# Reshaping a minibinder against a reverse transcriptase-like protein

The binder covers a largely helical surface on a reverse transcriptase-like protein from Bacteria candidate phyla. Aromatic and other nonpolar side chains lie there between a loop and a group of charged residues.

Target sequence: MVLYTDGGARGNPGPAAVGAVAYDAAGKELFRLSKYIGETTNNVAEYRAVVVGLEALKKRLGLRKTKEAEVEVRLDSELVARQLNGAYQVKEEHLWPWFMRVHNLRVAMFPRLCFTHIPRAQNAQADALVNAALDAQDAVGR

Starting binder, 74 residues: QPLLFFERSYNREELEQHLPILQQMLAAFEKGGQFPPFDEDDEEDEEERRESQQNSLEWLREQIAVVKALLAAQ

Predicted starting complex, target first:
């Protein structure tokens, strides 16, 4: 299974949102989502996109299927992908709760989980979902 | 045990850079660090928070032990 995630803020910190799209092994879309997450930093938004995407995948598949599935998370943040793979240290303390939440999900729900950095051009659907959530929030906040 | 540092090769410098950060994370979580709640769509009770914190402490202790063992072997 493949889960595309993106998170971003307008400002750093600023209004932020997450987007995710999931596909099964046959390439069929399982779900997509976008969500305004309040004001935060770009890196926190990227981590939150992974958490939100994995929790949505768990809800869609149920516990048994998530434990059996091979899940690849694709994201365009090289920093976050390398931190989650253990290549980079997570020095920023405000990221620690979200980093740990991903690994709690990994241990409890997703034993076959990996993270892949992809070019931004290959993450266009998740990026569009982020922008749609931010645009929708901008209209409501008026 | 899905251990973060066993699934790839790490040199001494990489392990030495990770260890103090993992120890700082452990210390922060031991002081009562908690997961932030999700937005309004999620409900989280005190038992779920305690279990998540205990899992984080256990995971961090395992990573630290593995990194120390790898450093001792080099």
């Amino acid at each position: 299974m493949v889960l595309y995630t993106d998170g971003g803020a307008r400002g750093n910190p600023g209004p932020a949102a997450v987007g995710a799209v999931a596909y099964d092994a046959a390439g069929k879309e399982l779900f997509r989502l976008s969500k305004y997450i309040g004001e935060t930093t770009n890196n926190v938004a990227e981590y939150r996109a992974v958490v939100v995407g994995l929790e949505a995948l768990k809800k869609r598949l149920g516990l048994r299927k998530t434990k059996e599935a091979e899940v690849e998370v694709r994201l365009d943040s090289e920093l976050v992908a390398r931190q989650l793979n253990g290549a980079y240290q997570v020095k920023e303390e405000h990221l620690w709760p979200w980093f740990m939440r991903v690994h709690n999900l990994r241990v409890a729900m997703f034993p076959r989980l990996c993270f892949t950095h992809i070019p931004r051009a290959q993450n266009a659907q998740a990026d569009a979902l982020v922008n749609a959530a931010l645009d929708a929030q901008d209209a409501v906040g008026r | 045990q899905p251990l973060l540092f066993f699934e790839r090769s790490y040199n001494r410098e990489e392990l030495e850079q990770h260890l103090p950060i993992l120890q700082q994370m452990l210390a922060a979580f031991e002081k009562g660090g908690q997961f932030p709640p999700f937005d309004e769509d999620d409900e989280e009770d005190e038992e779920e928070r305690r279990e998540s914190q205990q899992n984080s402490l256990e995971w961090l202790r395992e990573q630290i032990a593995v990194v120390k063992a790898l450093l001792a072997a080099q």

Structures and outcomes alike are computed, so each replacement's effect is inferred rather than measured.

## F5H, S56I and W59Y

After these replacements, does the binder bind more or less avidly?

Result: Far less avidly, by prediction. Originally, helix 2's S56 hydrogen-bonds to target N104, W59 rests against target F99, M100 and H103, and loop residue F5 grazes target G86. The new design cannot be placed reliably, obscuring the cause.

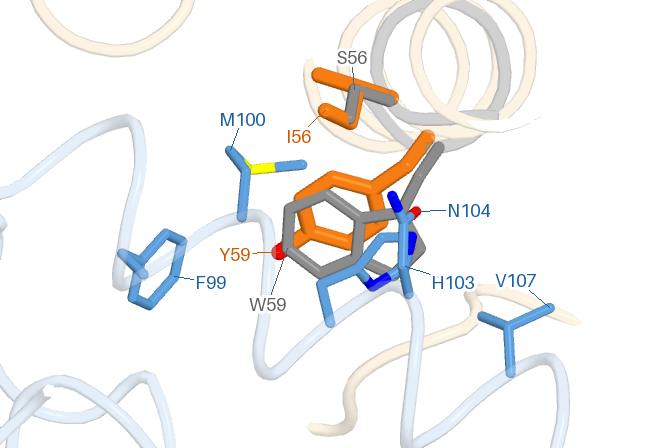
W59Y and S56I, with old side chains gray, new ones orange, and target F99, M100, H103, N104 and V107 blue. In every panel, a dashed line is a polar contact in that particular model; the text follows the consensus of the predictions, so the two can differ.

## P36V

Does P36V leave affinity intact?

Result: No, predicted affinity actually increases. The loop proline touches target W98 and hydrogen-bonds through its backbone to R101. Valine instead lies against target P97 and W98, perhaps suiting their nonpolar rings. P36V is kept.

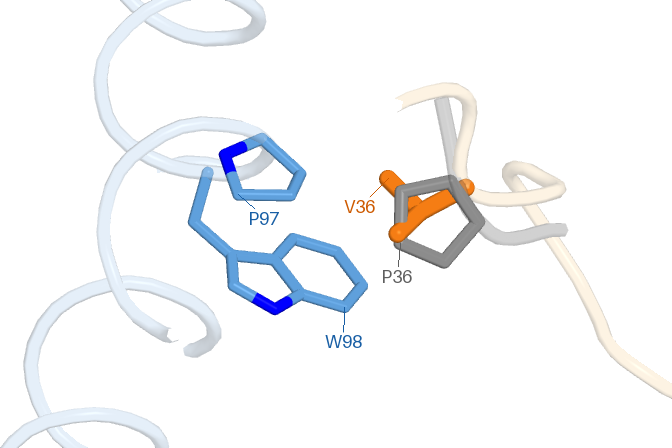
P36V beside target P97 and W98.

## F6G, Q24R and D41E

Are these replacements favourable or unfavourable for binding?

Result: Strongly unfavourable, as modelled. The replaced residues' contacts change little and single out no cause, though binder H18 loses its hydrogen bond to the backbone of target G86.

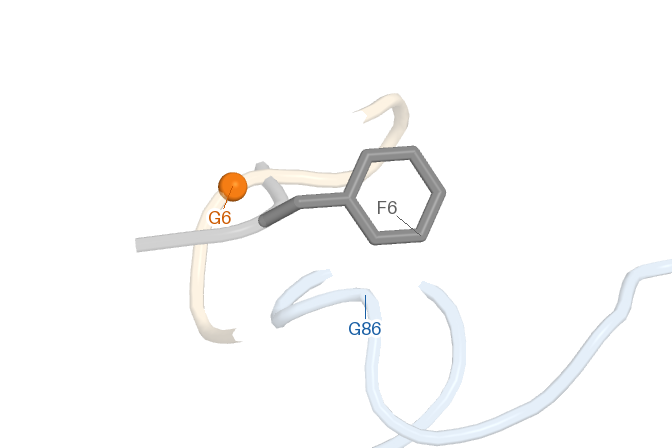
F6G near target G86.

## M25I, D39E and D42E

Do these replacements tighten or loosen binding?

Result: They loosen it, by prediction. In the loop, E39 adds a salt bridge to target R48, while position 42 stays unengaged. In helix 1, I25 keeps target W96 and M100 but loses F99, a possible cost.

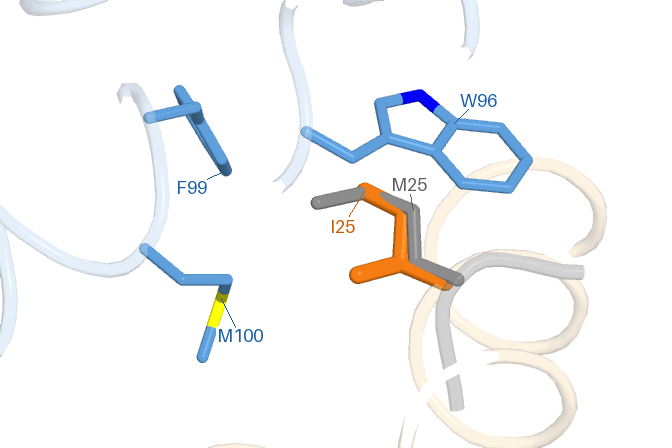
M25I with target W96, F99 and M100.

## Q24R, D39E and S56A

Does this combination leave affinity unchanged?

Result: No, computed affinity rises. R24 in helix 1 adds a salt bridge to target E93. The longer E39 reaches beyond target K35 to R48, V52 and W98. A56 trades serine's hydrogen bond with target N104 for nonpolar contact with M100. Any could contribute, and all are kept.

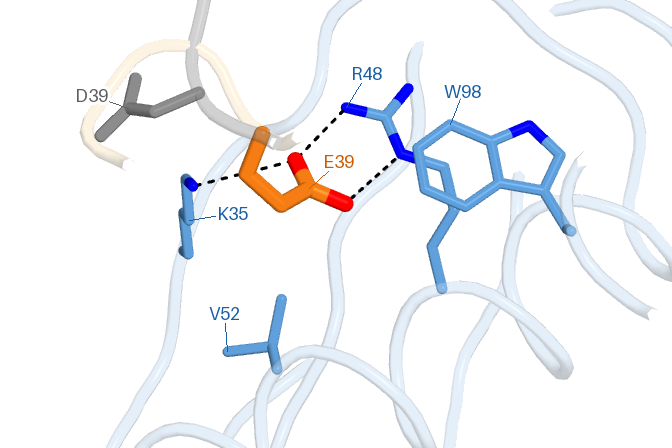
D39E among target K35, R48, V52 and W98.

## F5K

Is F5K favourable or unfavourable?

Result: Unfavourable, as predicted here. In the best design so far, F5 nestles among target L84, G86, F99, H103 and R106. Lysine only brushes target N85 and G86, suggesting that a charged chain substitutes poorly for the ring.

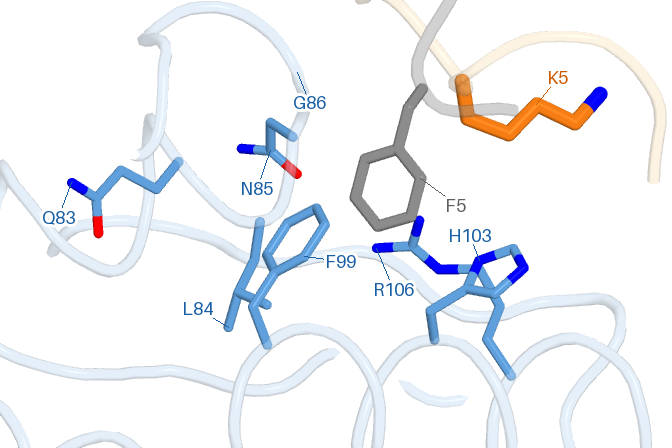
F5K with target L84, N85, G86, F99, H103 and R106.

## L3Y

After L3Y, does the binder bind more or less avidly?

Result: Apparently neither; modelled binding looks unchanged. Neither side chain at this loop position steadily contacts the target, and leucine stays.

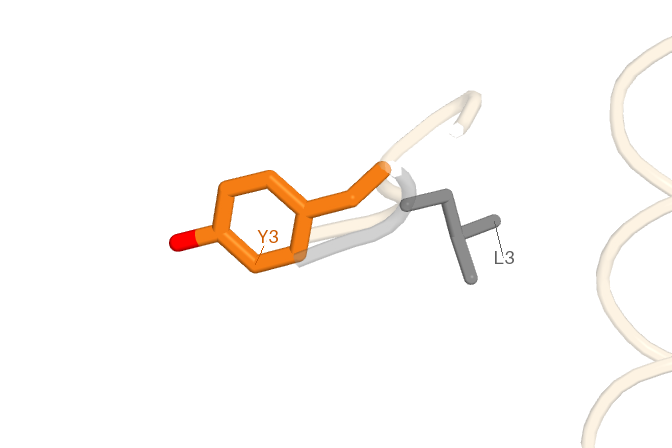
L3Y, with the old binder overlaid on the new pose and no target residue nearby.

## E7V, M25I and Q34M

Do these replacements leave affinity intact?

Result: No, predicted affinity drops sharply. Beforehand, E7 is unengaged, M25 touches target V90, W96 and F99, and loop residue Q34 hydrogen-bonds to the backbone of target E93. No dependable pose emerges to explain the loss.

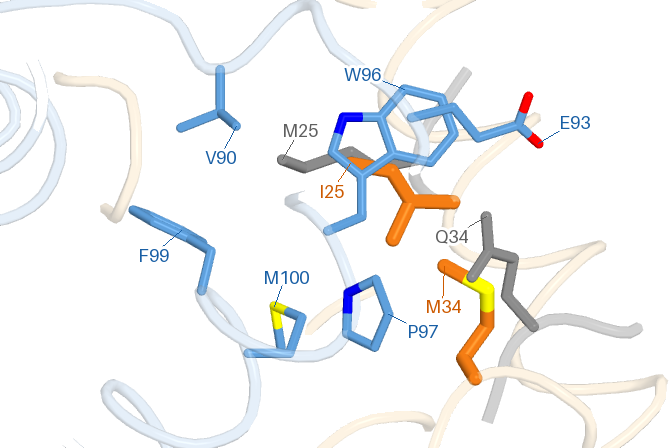
Q34M and M25I with target V90, E93, W96, P97, F99 and M100.

## N55M

Is N55M favourable or unfavourable?

Result: Neither; it looks neutral in the prediction. Methionine in helix 2 leans on target N104, which asparagine only grazes, but binder R24 loses its salt bridge to target E93. The effects may cancel, and N55 stays.

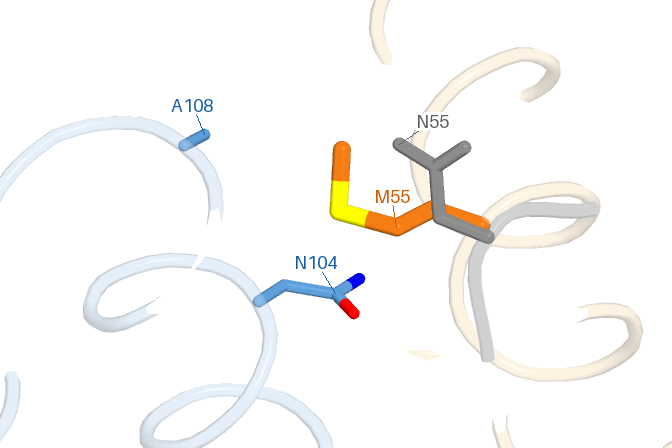
N55M beside target N104 and A108.

## M25I, Q34M and D42E

With these replacements, does the binder bind more or less avidly?

Result: More avidly, the prediction suggests. I25 exchanges target V90 for M100, keeping W96 and F99. M34 swaps a hydrogen bond for contact with target W96, while E42 preserves the salt bridge to target R101. Better nonpolar coverage may help, though each replacement also appears in a poorer design. All are carried forward.

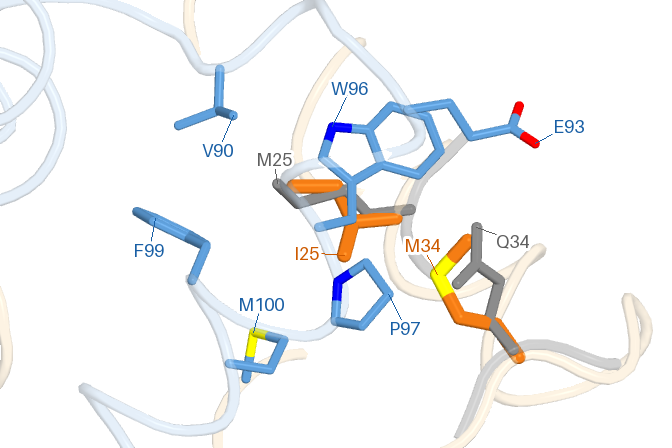
M25I and Q34M with target V90, E93, W96, P97, F99 and M100.

## L3Y

Does L3Y leave the affinity of the best design so far intact?

Result: Yes, predicted affinity is intact. Tyrosine, like leucine, again finds no lasting target contact, and it is not adopted.

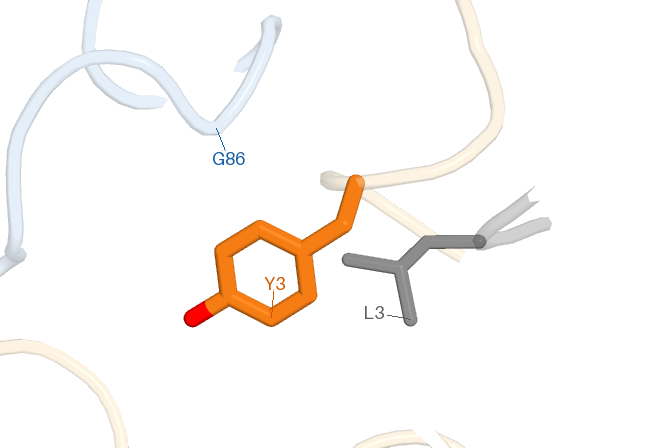
L3Y near target G86, with the old binder overlaid on the new pose.

## E43L, N55M and W59F

Do these replacements help or hinder binding?

Result: Neither, as computed. Loop position 43 stays unengaged. M55 spreads across target N104, V107 and A108, perhaps offsetting the smaller F59's loss of target F99. None is kept.

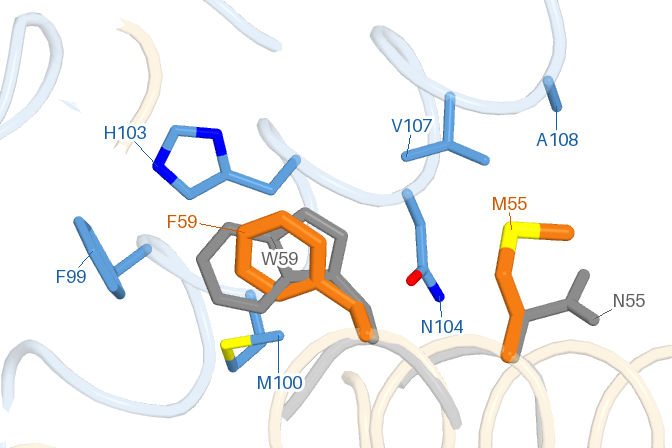
W59F and N55M with target F99, M100, H103, N104, V107 and A108.

## F6G

After F6G alone, does the binder bind more or less avidly?

Result: Apparently neither; predicted binding looks unchanged. Glycine gives up the ring's contacts with target N85 and G86, but the binder's neighbouring F5 takes them over, which may compensate. F6 stays.

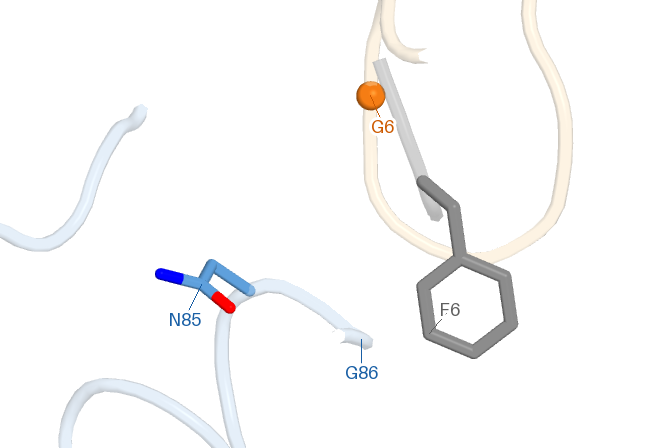
F6G beside target N85 and G86.

## N55M

Does N55M alone leave the affinity of the best design so far intact?

Result: No, modelled affinity falls steeply. Methionine reaches target V107 and A108, but binder D41 and E42 lose their salt bridges to target K35 and R101. Since earlier designs tolerate M55, its effect seems to depend on the surrounding sequence.

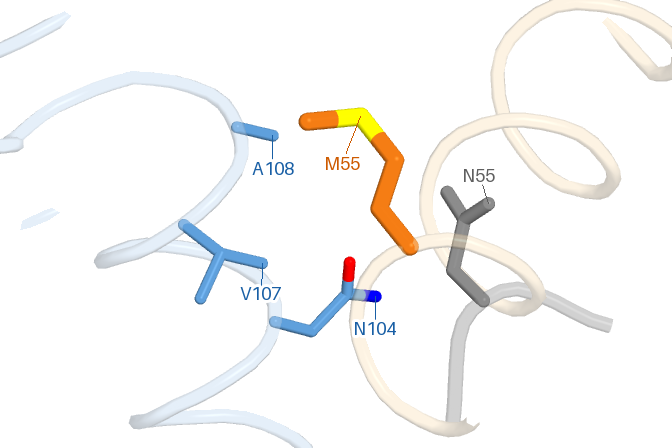
N55M beside target N104, V107 and A108.

## L3Y, N55M and W59F

Is this combination favourable or unfavourable for binding?

Result: Strongly unfavourable, by prediction. Y3 remains unengaged, M55 meets target N104 and A108, and binder positions 25 and 59 both lose target F99. That loss also occurs in the neutral design containing E43L, so the contacts do not fully explain the drop.

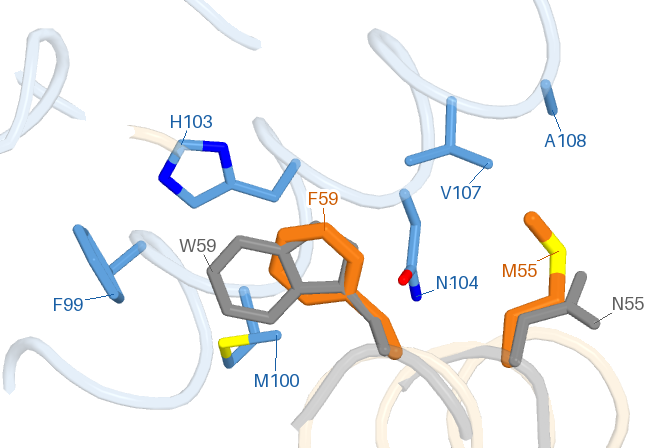
W59F and N55M with target F99, M100, H103, N104, V107 and A108.

## F35L, P37R and E42D

After these loop replacements, does the binder bind more or less avidly?

Result: Far less avidly, as computed. Beforehand, F35 grazes target P97, P37 sits against target P97, W98 and R101, and E42 forms a salt bridge with R101. None of the new residues holds a steady contact. Arginine may be repelled by target R101, and losing the rigid proline may unsettle the loop.

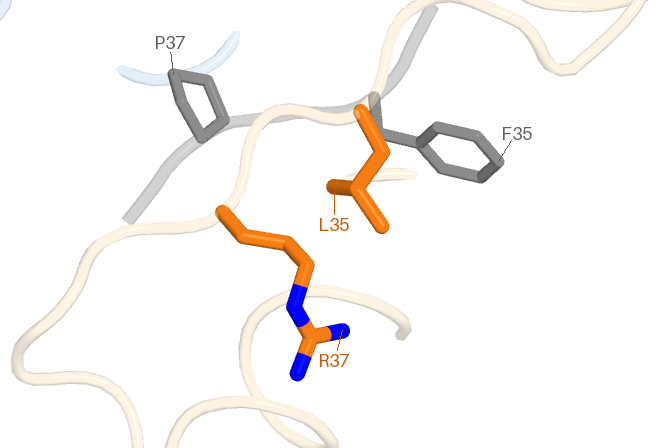
P37R and F35L, with the old binder overlaid on the new pose and no target residue nearby.

## F38W, E42A and A56I

Do these replacements preserve affinity?

Result: No, predicted affinity is much lower. Loop residue W38 still rests on target R101, but A42 cannot make glutamate's salt bridge to it. The bulkier I56 keeps target M100 and touches N104 without alanine's backbone hydrogen bond. Lost charge pairing or crowding along helix 2 could be responsible.

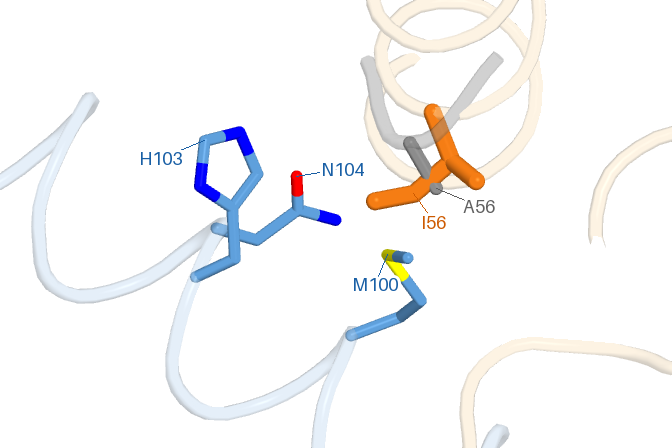
A56I with target M100, H103 and N104.

## F5Q, H18Q and N55A

Are these replacements favourable or unfavourable?

Result: Strongly unfavourable, as modelled. Q18 in helix 1 keeps histidine's hydrogen bond to the backbone of target G86 but loses the one to Q89. Q5 picks up target N85, and A55 skims target V107 instead of N104. The binder also shifts, taking P37 off target P97, W98 and R101, which may account for the loss.

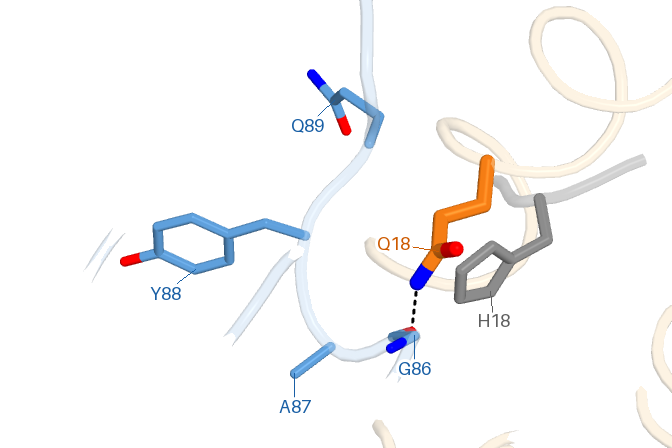
H18Q with target G86, A87, Y88 and Q89.

## What this target wants from a binder

The best design overall carries Q24R, M25I, Q34M, P36V, D39E, D42E and S56A, and is predicted to bind far better than the starting binder.

Final sequence: QPLLFFERSYNREELEQHLPILQRILAAFEKGGMFVPFEEDEEEDEEERRESQQNALEWLREQIAVVKALLAAQ

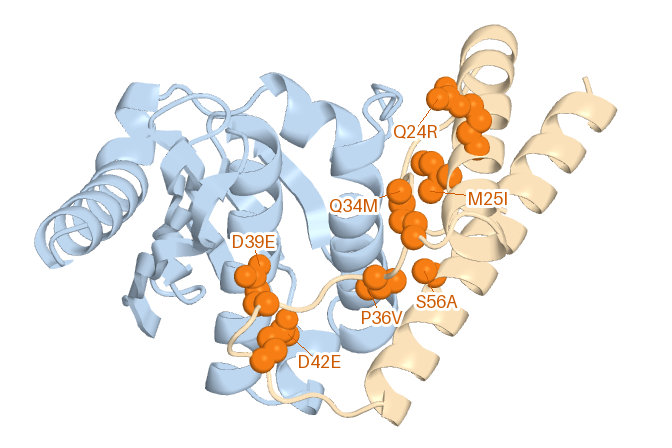
The final complex, with the target pale blue, the binder pale orange and the side chains that differ from the start as orange spheres.

The predictions favour nonpolar cover for target W96, P97, F99 and M100, supplied by binder I25, A28, F29, M34, W59 and L60, with a small alanine at 56. In the connecting loop, they favour V36, the only replacement that helps when made alone, followed by P37 and F38 against target R101. Acidic side chains at binder positions 39, 41 and 42 pair with target K35, R48 and R101, while binder H18 hydrogen-bonds to target G86 and Q89.

Designs fare worse in the predictions with polar or charged residues at binder position 5, glutamine at 18, arginine at 37, alanine at 42 or isoleucine at 56, although only F5K among these is tested alone. Extra contact is not enough by itself: methionine at 55 touches more of the target, yet no design carrying it improves predicted binding.